Target, the gliding motility lipoprotein GldH from Bacteroidales: MKIRSKVLLLFFFGGLMCSCAKNNYEPSVQWFKFNCRNTQKSFNIDFSLRVSATYKDETLPVMLEILSPSGIRYRDTLKIPVRQQGGDGLTTVVRSGVWRDILWHYRKNVSFPLTGRWLFTIYYLEPGTKEGKIKEFKLKVQ
Starting antibody design, heavy and light variable domains, each numbered sequentially from its first residue: VH: QVQLKQSGPGLVQPGGSLSITCTVSGFSLSDNVMHWVRQSPGKGLEWLGVIYILGQTAYNTPFTSRLSINKDNSKSQVFFKMNSLQSNDTAIYYCARMTDSPFDKDGYWGQGTLVTVSA VL: DIQMTQSPVILSVSPGERVSFSCRASQSLLMFLHWYQQRTNGSPRLLIKYASILASGIPSRFSGSGSGTDFTLSINSVESEDIADYYCQQDQSNPLTFGAGTKLELK

A model of the two together, with the target as the first chain:
């Protein structure tokens, strides 16, 4: 089973807001937990991170893995824009000294089809991307 | 303490059926996916199938017509049934919880069930 | 199906030596590869998950490396308790597939 970036259409109804559990900083892997309590409620899924101004590539390639409450895994390769603000309004890039602060709107108005724990795991796909060039990586479901 | 205990060894006639019960403790089947794998001298380790948390299954293609995996969460039991066994189905059969995250829950395997198919 | 090829078939070493096990996949796994140890009459035991992450309770003399199609398991100083068969397993796609294994034995 493969994750496709547009396959997951989700709804959310009333109750408690979902939240990211935490960022784990590992050389190759980061993950976030999201407890969905209402399949009718809609959420936005955003990435935020701080990238060194010396990072040369236009994008940061990652693998997003989503583990559903049923245990089915979805995987999708993403190229997070990290250098220039996109003309489509989906990426904000702000220079802050020797860092660039990135906000990338990955998904808008999605809901989750199952209640329970959803696990989002990020794998960095390029060697050396963790050599002090990427910091404060967060995934938010709001 | 994570444990997966399998029902004992079996002697099966050609064409017969195999049933194995895997009883788990130290974790819940309502939170964990369960796999079945067999091991034989001729084919080594061979994945047979999986049962997901909500009861959906997926089977390795050669086994789809003769394999059935079910579970009972309240009894902490997973049930493996395979029909139409032949001599090349002689193997050790394992139930397993496999790792599903780099940060959480390492995998554990049952002790194995030796199944011999002979006339 | 993704084919997994392990080499060599047998490794014979003296205690204290460094050894390496090779695993190759027929297509890219990214980092979705696991290593198992199986002692005589035992069940497989997870050693390394996701190519390089040490499983809980595994001694630090074990390490894993590689990505894509080529992966290596290493023991930096072999001990007698390490005598076992070692298997790699891909977790990129169903069906899950395993290598044929490498036997580690003492000289």
């Amino acid at each position: 089973m493969k994750i496709r970036s547009k396959v997951l259409l989700l709804f959310f109804f009333g109750g408690l807001m979902c939240s990211c559990a935490k960022n784990n900083y590992e050389p190759s892997v980061q993950w976030f937990k999201f407890n969905c309590r209402n399949t009718q409620k809609s959420f936005n899924i955003d990435f935020s991170l701080r990238v060194s101004a010396t990072y040369k590539d236009e994008t940061l390639p990652v693998m997003l893995e989503i583990l559903s409450p049923s245990g089915i895994r979805y995987r999708d390769t993403l190229k997070i824009p990290v250098r220039q603000q996109g003309g489509d309004g989906l990426t904000t890039v702000v220079r802050s000294g020797v860092w660039r602060d990135i906000l990338w709107h990955y998904r808008k108005n999605v809901s989750f089809p199952l209640t329970g724990r959803w696990l989002f795991t990020i794998y960095y796909l390029e060697p050396g991307t963790k050599e002090g060039k990427i910091k404060e990586f967060k995934l938010k479901v709001q | 303490q994570v444990q997966l205990k399998q029902s004992g060894p079996g002697l099966v006639q050609p064409g017969g059926s195999l049933s194995i019960t895997c009883t788990v403790s130290g974790f819940s089947l309502s939170d964990n996916v369960m796999h079945w794998v067999r091991q034989s001298p001729g084919k080594g380790l061979e994945w047979l199938g999986v049962i997901y948390i909500l009861g959906q299954t997926a089977y390795n293609t050669p086994f789809t017509s003769r394999l059935s995996i079910n579970k009972d969460n309240s009894k902490s039991q997973v049930f493996f049934k395979m029909n139409s066994l032949q001599s090349n189905d002689t193997a050790i059969y394992y139930c397993a919880r496999m790792t599903d995250s780099p940060f959480d829950k390492d995998g554990y395997w049952g002790q194995g069930t030796l199944v011999t198919v002979s006339a | 199906d993704i084919q997994m090829t392990q080499s060599p078939v047998i490794l014979s070493v003296s205690p204290g030596e460094r050894v390496s096990f090779s695993c190759r996949a027929s297509q890219s796994l990214l980092m979705f590869l696991h290593w198992y140890q199986q002692r005589t009459n035992g069940s497989p035991r997870l050693l390394i998950k996701y190519a390089s992450i040490l499983a809980s309770g595994i001694p630090s003399r074990f390490s894993g490396s590689g990505s894509g199609t080529d992966f290596t398991l290493s023991i930096n100083s072999v001990e007698s308790e390490d005598i076992a068969d070692y298997y790699c397993q891909q977790d990129q796609s169903n069906p899950l597939t395993f290598g044929a294994g490498t036997k580690l034995e003492l000289k």
Every structure and every binding effect described here is computed, not measured, and whether any of these designs really binds is unknown.

## Mutant 1: light D91G

Due to light D91G, the predicted interaction is undermined, and the starting design remains the best design so far. D91 sits in CDR-L3, where its side chain forms a salt bridge with target R73 while its backbone hydrogen-bonds to target R75. For G91 the model settles on no reliable placement, so the new contacts can't be read. Glycine has no charged side chain to offer R73, which probably accounts for at least part of the loss.

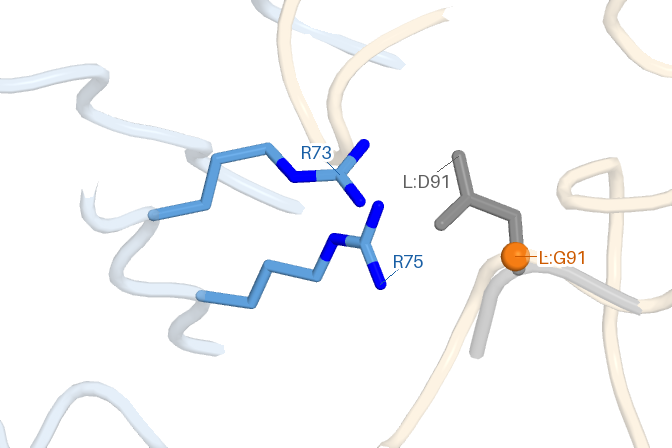
Light D91G, with the variant laid onto the earlier design's pose: old side chain gray, new one orange, target R73 and R75 blue. These views use one predicted model apiece and draw its polar contacts as dashes; the text follows the consensus of the predictions, so the two can differ.

## Mutant 2: light M31W

By the model's reckoning, the light M31W variant is a weaker binder than the best design so far, which stays as it is. M31, in CDR-L1, lies against target Y123, a nonpolar side chain meeting an aromatic one. The tryptophan has no trustworthy modelled position, so its contacts remain unknown. It is much bulkier than methionine, and the space beside Y123 may not take it easily; that is an inference from size alone.

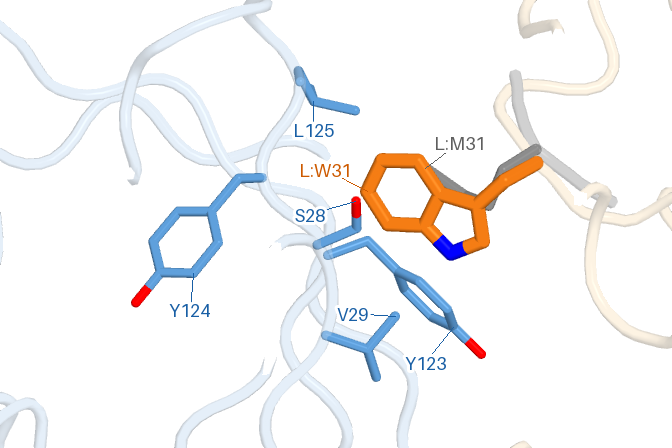
Light M31W, with the variant laid onto the earlier design's pose, near target S28, V29, Y123, Y124 and L125.

## Mutant 3: light Q92L

Regarding the target, the light Q92L variant is predicted to be a better binder than the best design so far, and the change is carried forward. Q92, in CDR-L3, gives target R75 a hydrogen bond from its backbone, and L92 keeps it, as a backbone contact can survive a change of side chain. The one listed gain is elsewhere: heavy D100, in CDR-H3, now rests against target R73. Opposite charges make that a plausible help, but the contacts don't show how a leucine at 92 brings it about.

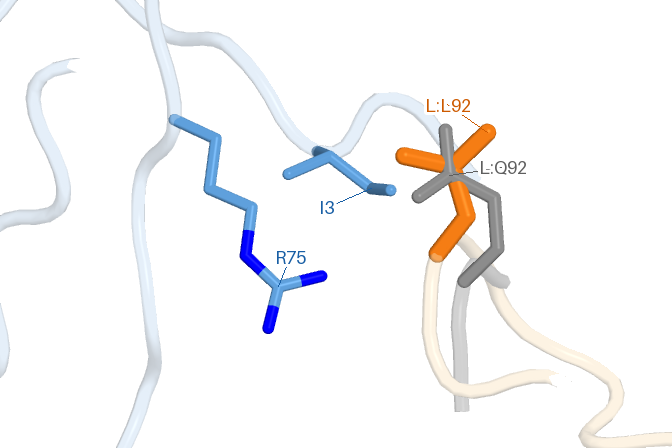
Light Q92L, with target I3 and R75 drawn.

## Mutant 4: light F32H

The verdict on light F32H is strongly reduced binding, as predicted, so the design carrying L92 remains the best design so far. F32, in CDR-L1, touches target M63, R75 and Y123 in that design. The model finds no dependable position for H32. Histidine is smaller and more polar than phenylalanine, and likely a poorer partner for M63 and the ring of Y123.

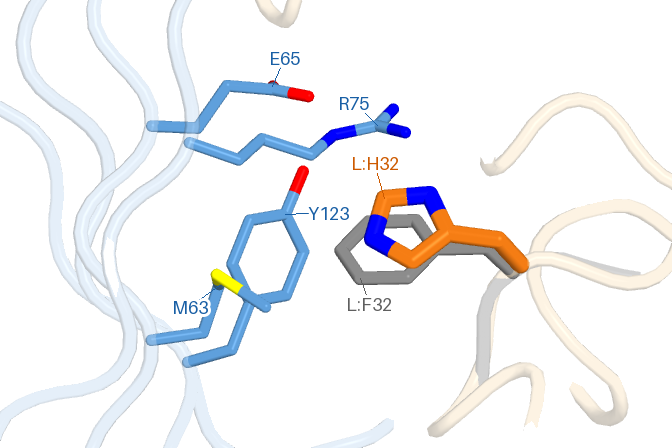
Light F32H, with the variant laid onto the earlier design's pose, near target M63, E65, R75 and Y123.

## Mutant 5: light S93T

For the variant light S93T, predicted target affinity versus the best design so far is similar, and the change is not kept. S93, in CDR-L3, has no lasting contact with the target. T93 only grazes target R75, in a somewhat different overall pose. Serine and threonine are both small and carry a hydroxyl, so a near-neutral result is unsurprising at a position that does so little.

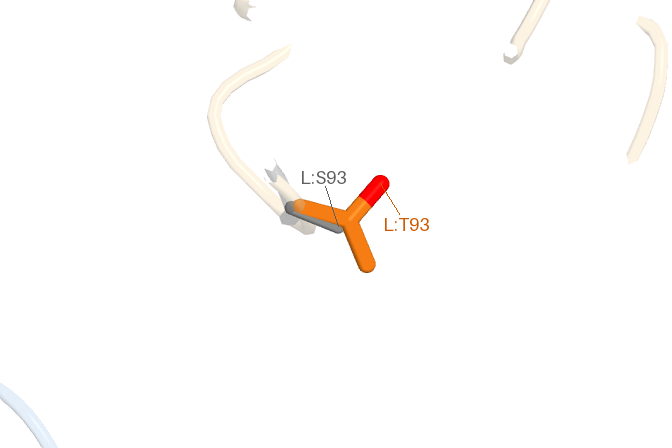
Light S93T, with the old binder laid onto the new pose; no target residue is close enough to be drawn.

## Mutant 6: light F32L

Light F32L against the target: about no effect, by prediction, and F32 stays in the best design so far. The phenylalanine reaches target M63, R75 and Y123, whereas L32 is modelled against Y123 alone, with the binder sitting slightly differently. Leucine lacks the ring but is still nonpolar, which may be enough to hold the contact with Y123. An aromatic side chain therefore doesn't look essential here.

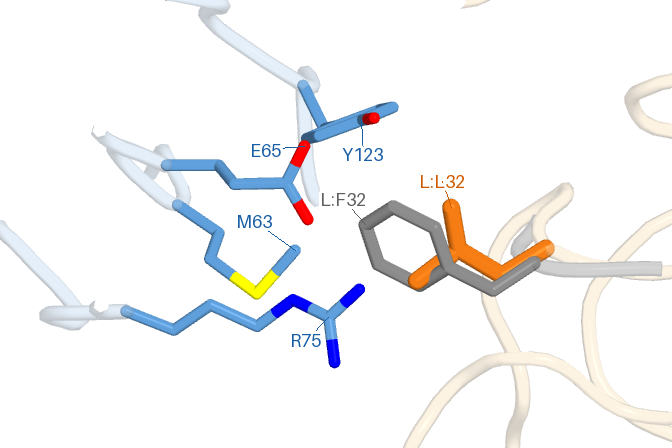
Light F32L, with target M63, E65, R75 and Y123 drawn.

## Mutant 7: light L30Y

Due to light L30Y, the predicted interaction is reinforced, and the change joins L92 in the best design so far. L30, in CDR-L1, has only a marginal contact with target M63 at this stage. Y30 lies firmly against both M63 and target L125. Tyrosine is larger and brings an aromatic ring, so it can plausibly cover more of this nonpolar patch than leucine does.

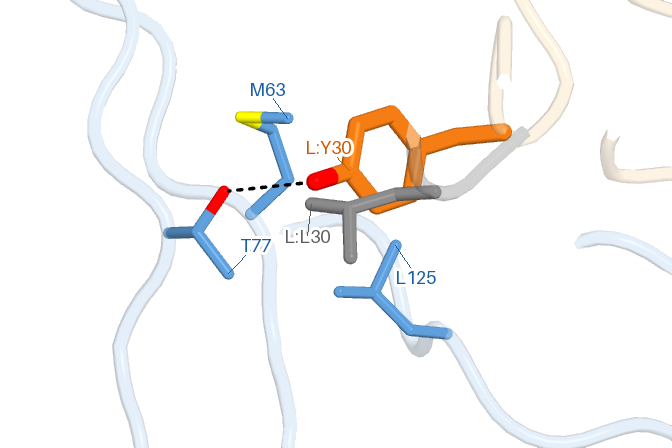
Light L30Y, with target M63, T77 and L125 drawn.

## Mutant 8: light F32I

By the model's reckoning, the light F32I variant is a weaker binder than the best design so far, and F32 is retained. Yet I32 touches the same target residues as F32: M63, R75 and Y123. Elsewhere, heavy D100 loses its contact with target R73, while heavy D104 gains a salt bridge with target R117 and light M31 moves against target S28. These changes pull in both directions and don't explain the drop, especially as leucine is tolerated at 32.

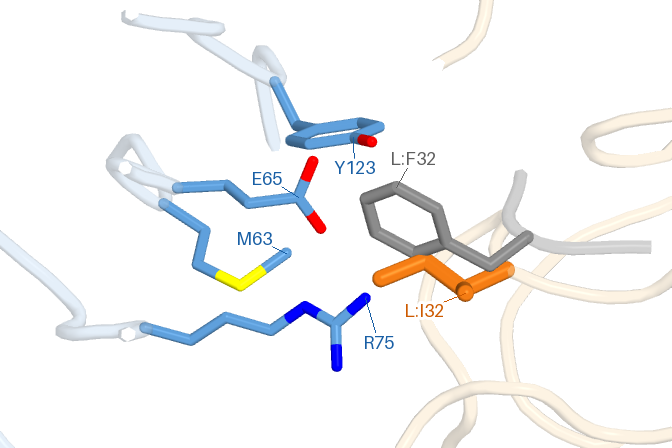
Light F32I, with target M63, E65, R75 and Y123 drawn.

## Mutant 9: light M31Y

Regarding the target, the light M31Y variant is predicted to be a far worse binder than the best design so far, so M31 stays. The methionine rests against target Y123. Y31 instead makes only slight contact with target Y124 and P127, and the whole pose moves. Heavy P102 comes away from target V29, and light Y50 comes away from Y123. The loss of several nonpolar and aromatic contacts at once fits the large drop.

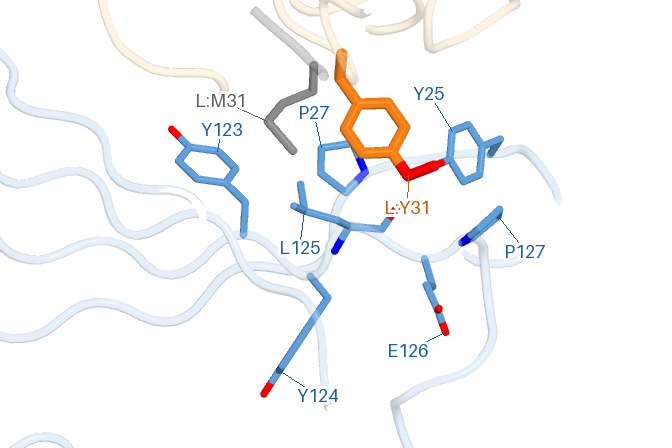
Light M31Y, with target Y25, P27, Y123, Y124, L125, E126 and P127 drawn.

## Mutant 10: light D91R

The verdict on light D91R is greatly reduced binding, as predicted, and D91 stays in the best design so far. The aspartate holds its salt bridge with target R73 and its backbone hydrogen bond to target R75. No reliable pose emerges for R91. Arginine reverses the charge and faces two target arginines, so repulsion probably adds to the lost salt bridge. Glycine, which merely removes the charge, is also predicted to bind worse, though by a smaller margin.

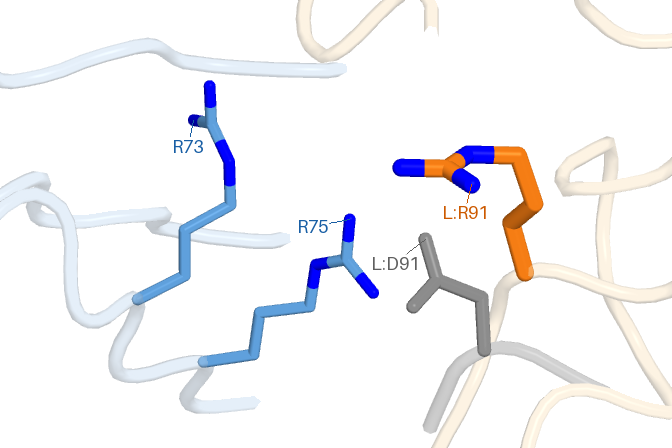
Light D91R, with the variant laid onto the earlier design's pose, near target R73 and R75.

## Mutant 11: heavy F103V

For the variant heavy F103V, predicted target affinity versus the best design so far is higher, and V103 is carried forward with L92 and Y30. F103, in CDR-H3, lies against target V29 and W31; V103 keeps only W31. Valine is smaller but still nonpolar, which suits a tryptophan neighbor. Why less contact should rank better is not something the contacts explain.

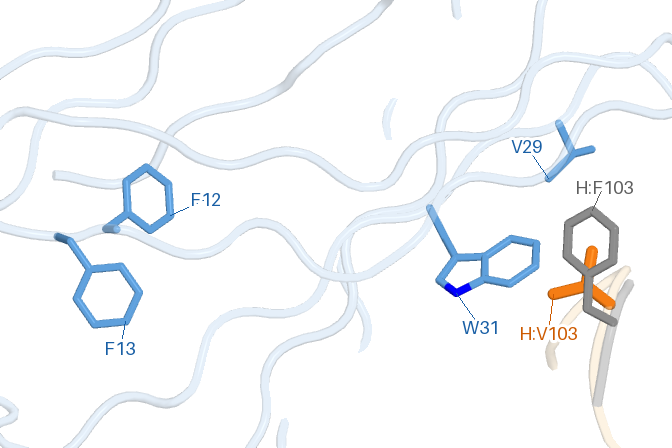
Heavy F103V, with target F12, F13, V29 and W31 drawn.

## Mutant 12: light Y30N

Light Y30N against the target: unfavorable, by prediction, so Y30 stays in the best design so far. The tyrosine now covers target M63, T77 and L125. N30 keeps only faint contact with M63 and L125, and none with T77. Asparagine is small and polar, a likely poor match for a patch that includes methionine and leucine.

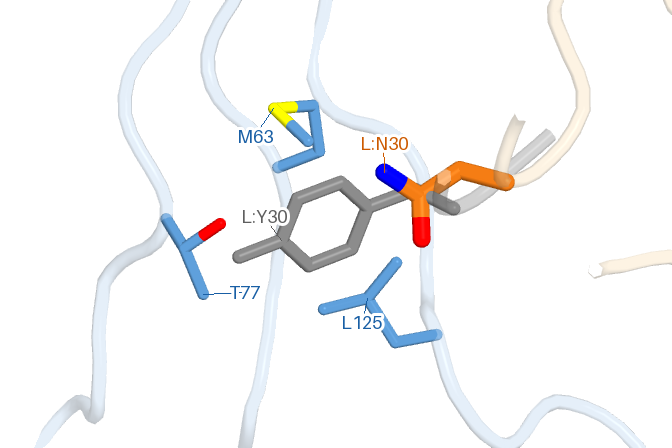
Light Y30N, with target M63, T77 and L125 drawn.

## Mutant 13: light I53T

Due to light I53T, the predicted interaction is essentially undisturbed, and the change is not adopted. Position 53, in CDR-L2, has no lasting target contact either as isoleucine or as threonine. Swapping a nonpolar side chain for a more polar one probably matters little to binding where neither meets the target.

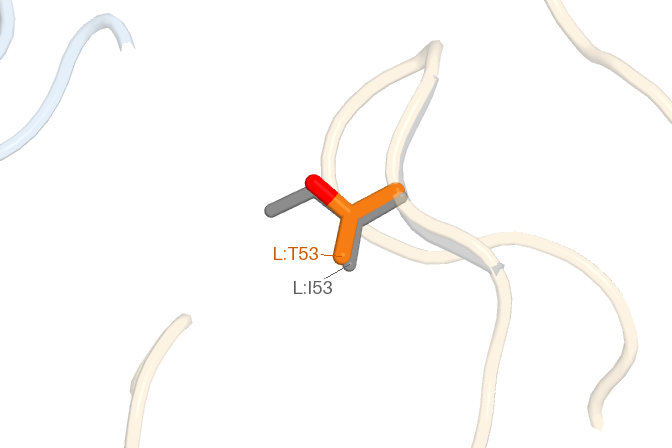
Light I53T, with the old binder laid onto the new pose; no target residue is close enough to be drawn.

## Mutant 14: light M31Y

By the model's reckoning, the light M31Y variant is about as good a binder as the best design so far, which keeps M31. This is the change already tried in mutant 9, now made alongside heavy V103. M31 lies against target Y123, while Y31 turns to target P27, another nonpolar partner. The same change fared far worse beside F103, so its effect seems to depend on the rest of the design; the contacts don't show how.

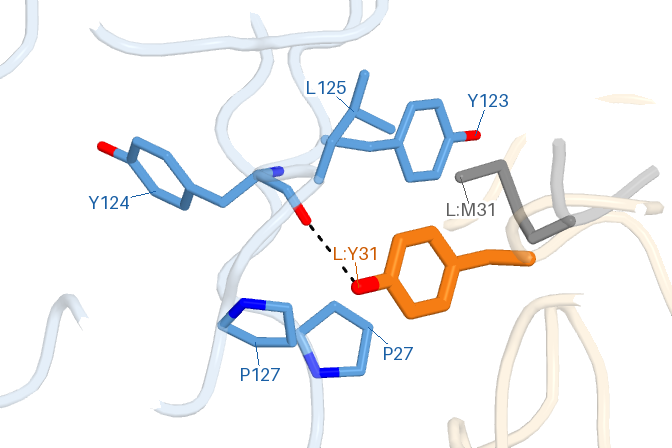
Light M31Y, with target P27, Y123, Y124, L125 and P127 drawn.

## Mutant 15: heavy M98L

Regarding the target, the heavy M98L variant is predicted to be about as good a binder as the best design so far, and M98 stays. Though it belongs to CDR-H3, position 98 has no lasting target contact before or after the change. Methionine and leucine are both nonpolar and similar in size, so little difference is expected.

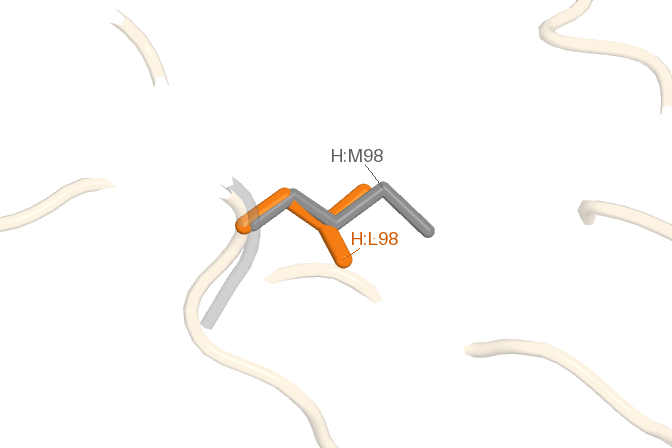
Heavy M98L; no target residue is close enough to be drawn.

## Mutant 16: light F32R

The verdict on light F32R is severely reduced binding, as predicted, and F32 stays. R32 does gain a salt bridge with target E65 and a hydrogen bond to target Y123, but it also brings its positive charge close to target R73 and R75. The pose moves: heavy V33 leaves target G71, heavy D100 leaves R73, and heavy P102 trades target T121 for W31. Heavy D104 picks up a salt bridge with target K33, while heavy K105 comes near target R117, like charge to like. Repulsion between positive charges is a likely part of the cost, and the new polar contacts evidently don't repay it in the model.

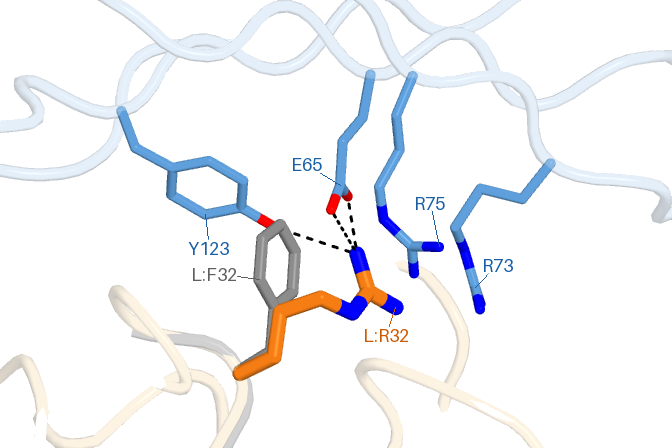
Light F32R, with the old binder laid onto the new pose, near target E65, R73, R75 and Y123.

## The best design overall

The best design overall carries light Q92L, light L30Y and heavy F103V, and is predicted to bind far better than the start. Its modelled interface is only moderately certain.

Final design, heavy and light variable domains: VH: QVQLKQSGPGLVQPGGSLSITCTVSGFSLSDNVMHWVRQSPGKGLEWLGVIYILGQTAYNTPFTSRLSINKDNSKSQVFFKMNSLQSNDTAIYYCARMTDSPVDKDGYWGQGTLVTVSA VL: DIQMTQSPVILSVSPGERVSFSCRASQSLYMFLHWYQQRTNGSPRLLIKYASILASGIPSRFSGSGSGTDFTLSINSVESEDIADYYCQQDLSNPLTFGAGTKLELK

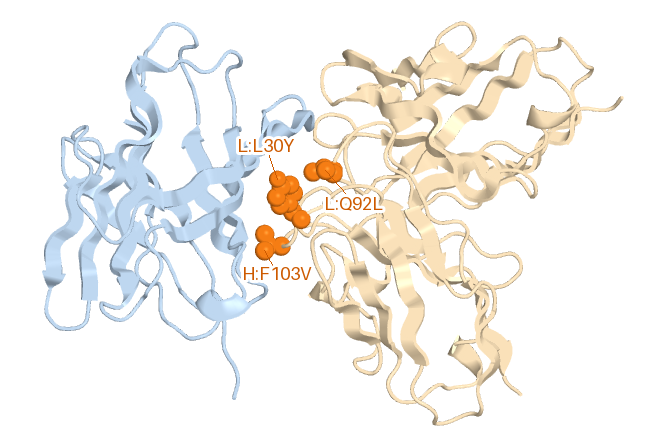
The whole final complex, target pale blue and binder pale orange, with the side chains that differ from the start as orange spheres.

## What this target wants from a binder

The predictions favor a negative charge at light 91, facing target R73: both losing it and reversing it cost binding. At light 30 they favor a large aromatic side chain over target M63 and L125; leucine does less well, and small, polar asparagine does worse than tyrosine. Light 32 favors phenylalanine or leucine near Y123. Histidine and arginine fare very badly there, and isoleucine's milder loss warns that being nonpolar isn't enough.

At light 31, methionine is the safe choice, tryptophan looks poor, and tyrosine depends on its surroundings. Leucine at light 92 and valine at heavy 103 are favored, for reasons the contacts leave open. Light 53, light 93 and heavy 98 offer little to gain from the changes tried.

Heavy V33, Y52, I53 and L54 line target G71, I72, S70 and L114 in the final model, but no change tests them. Above all, the predictions advise against placing positive charge beside R73 and R75.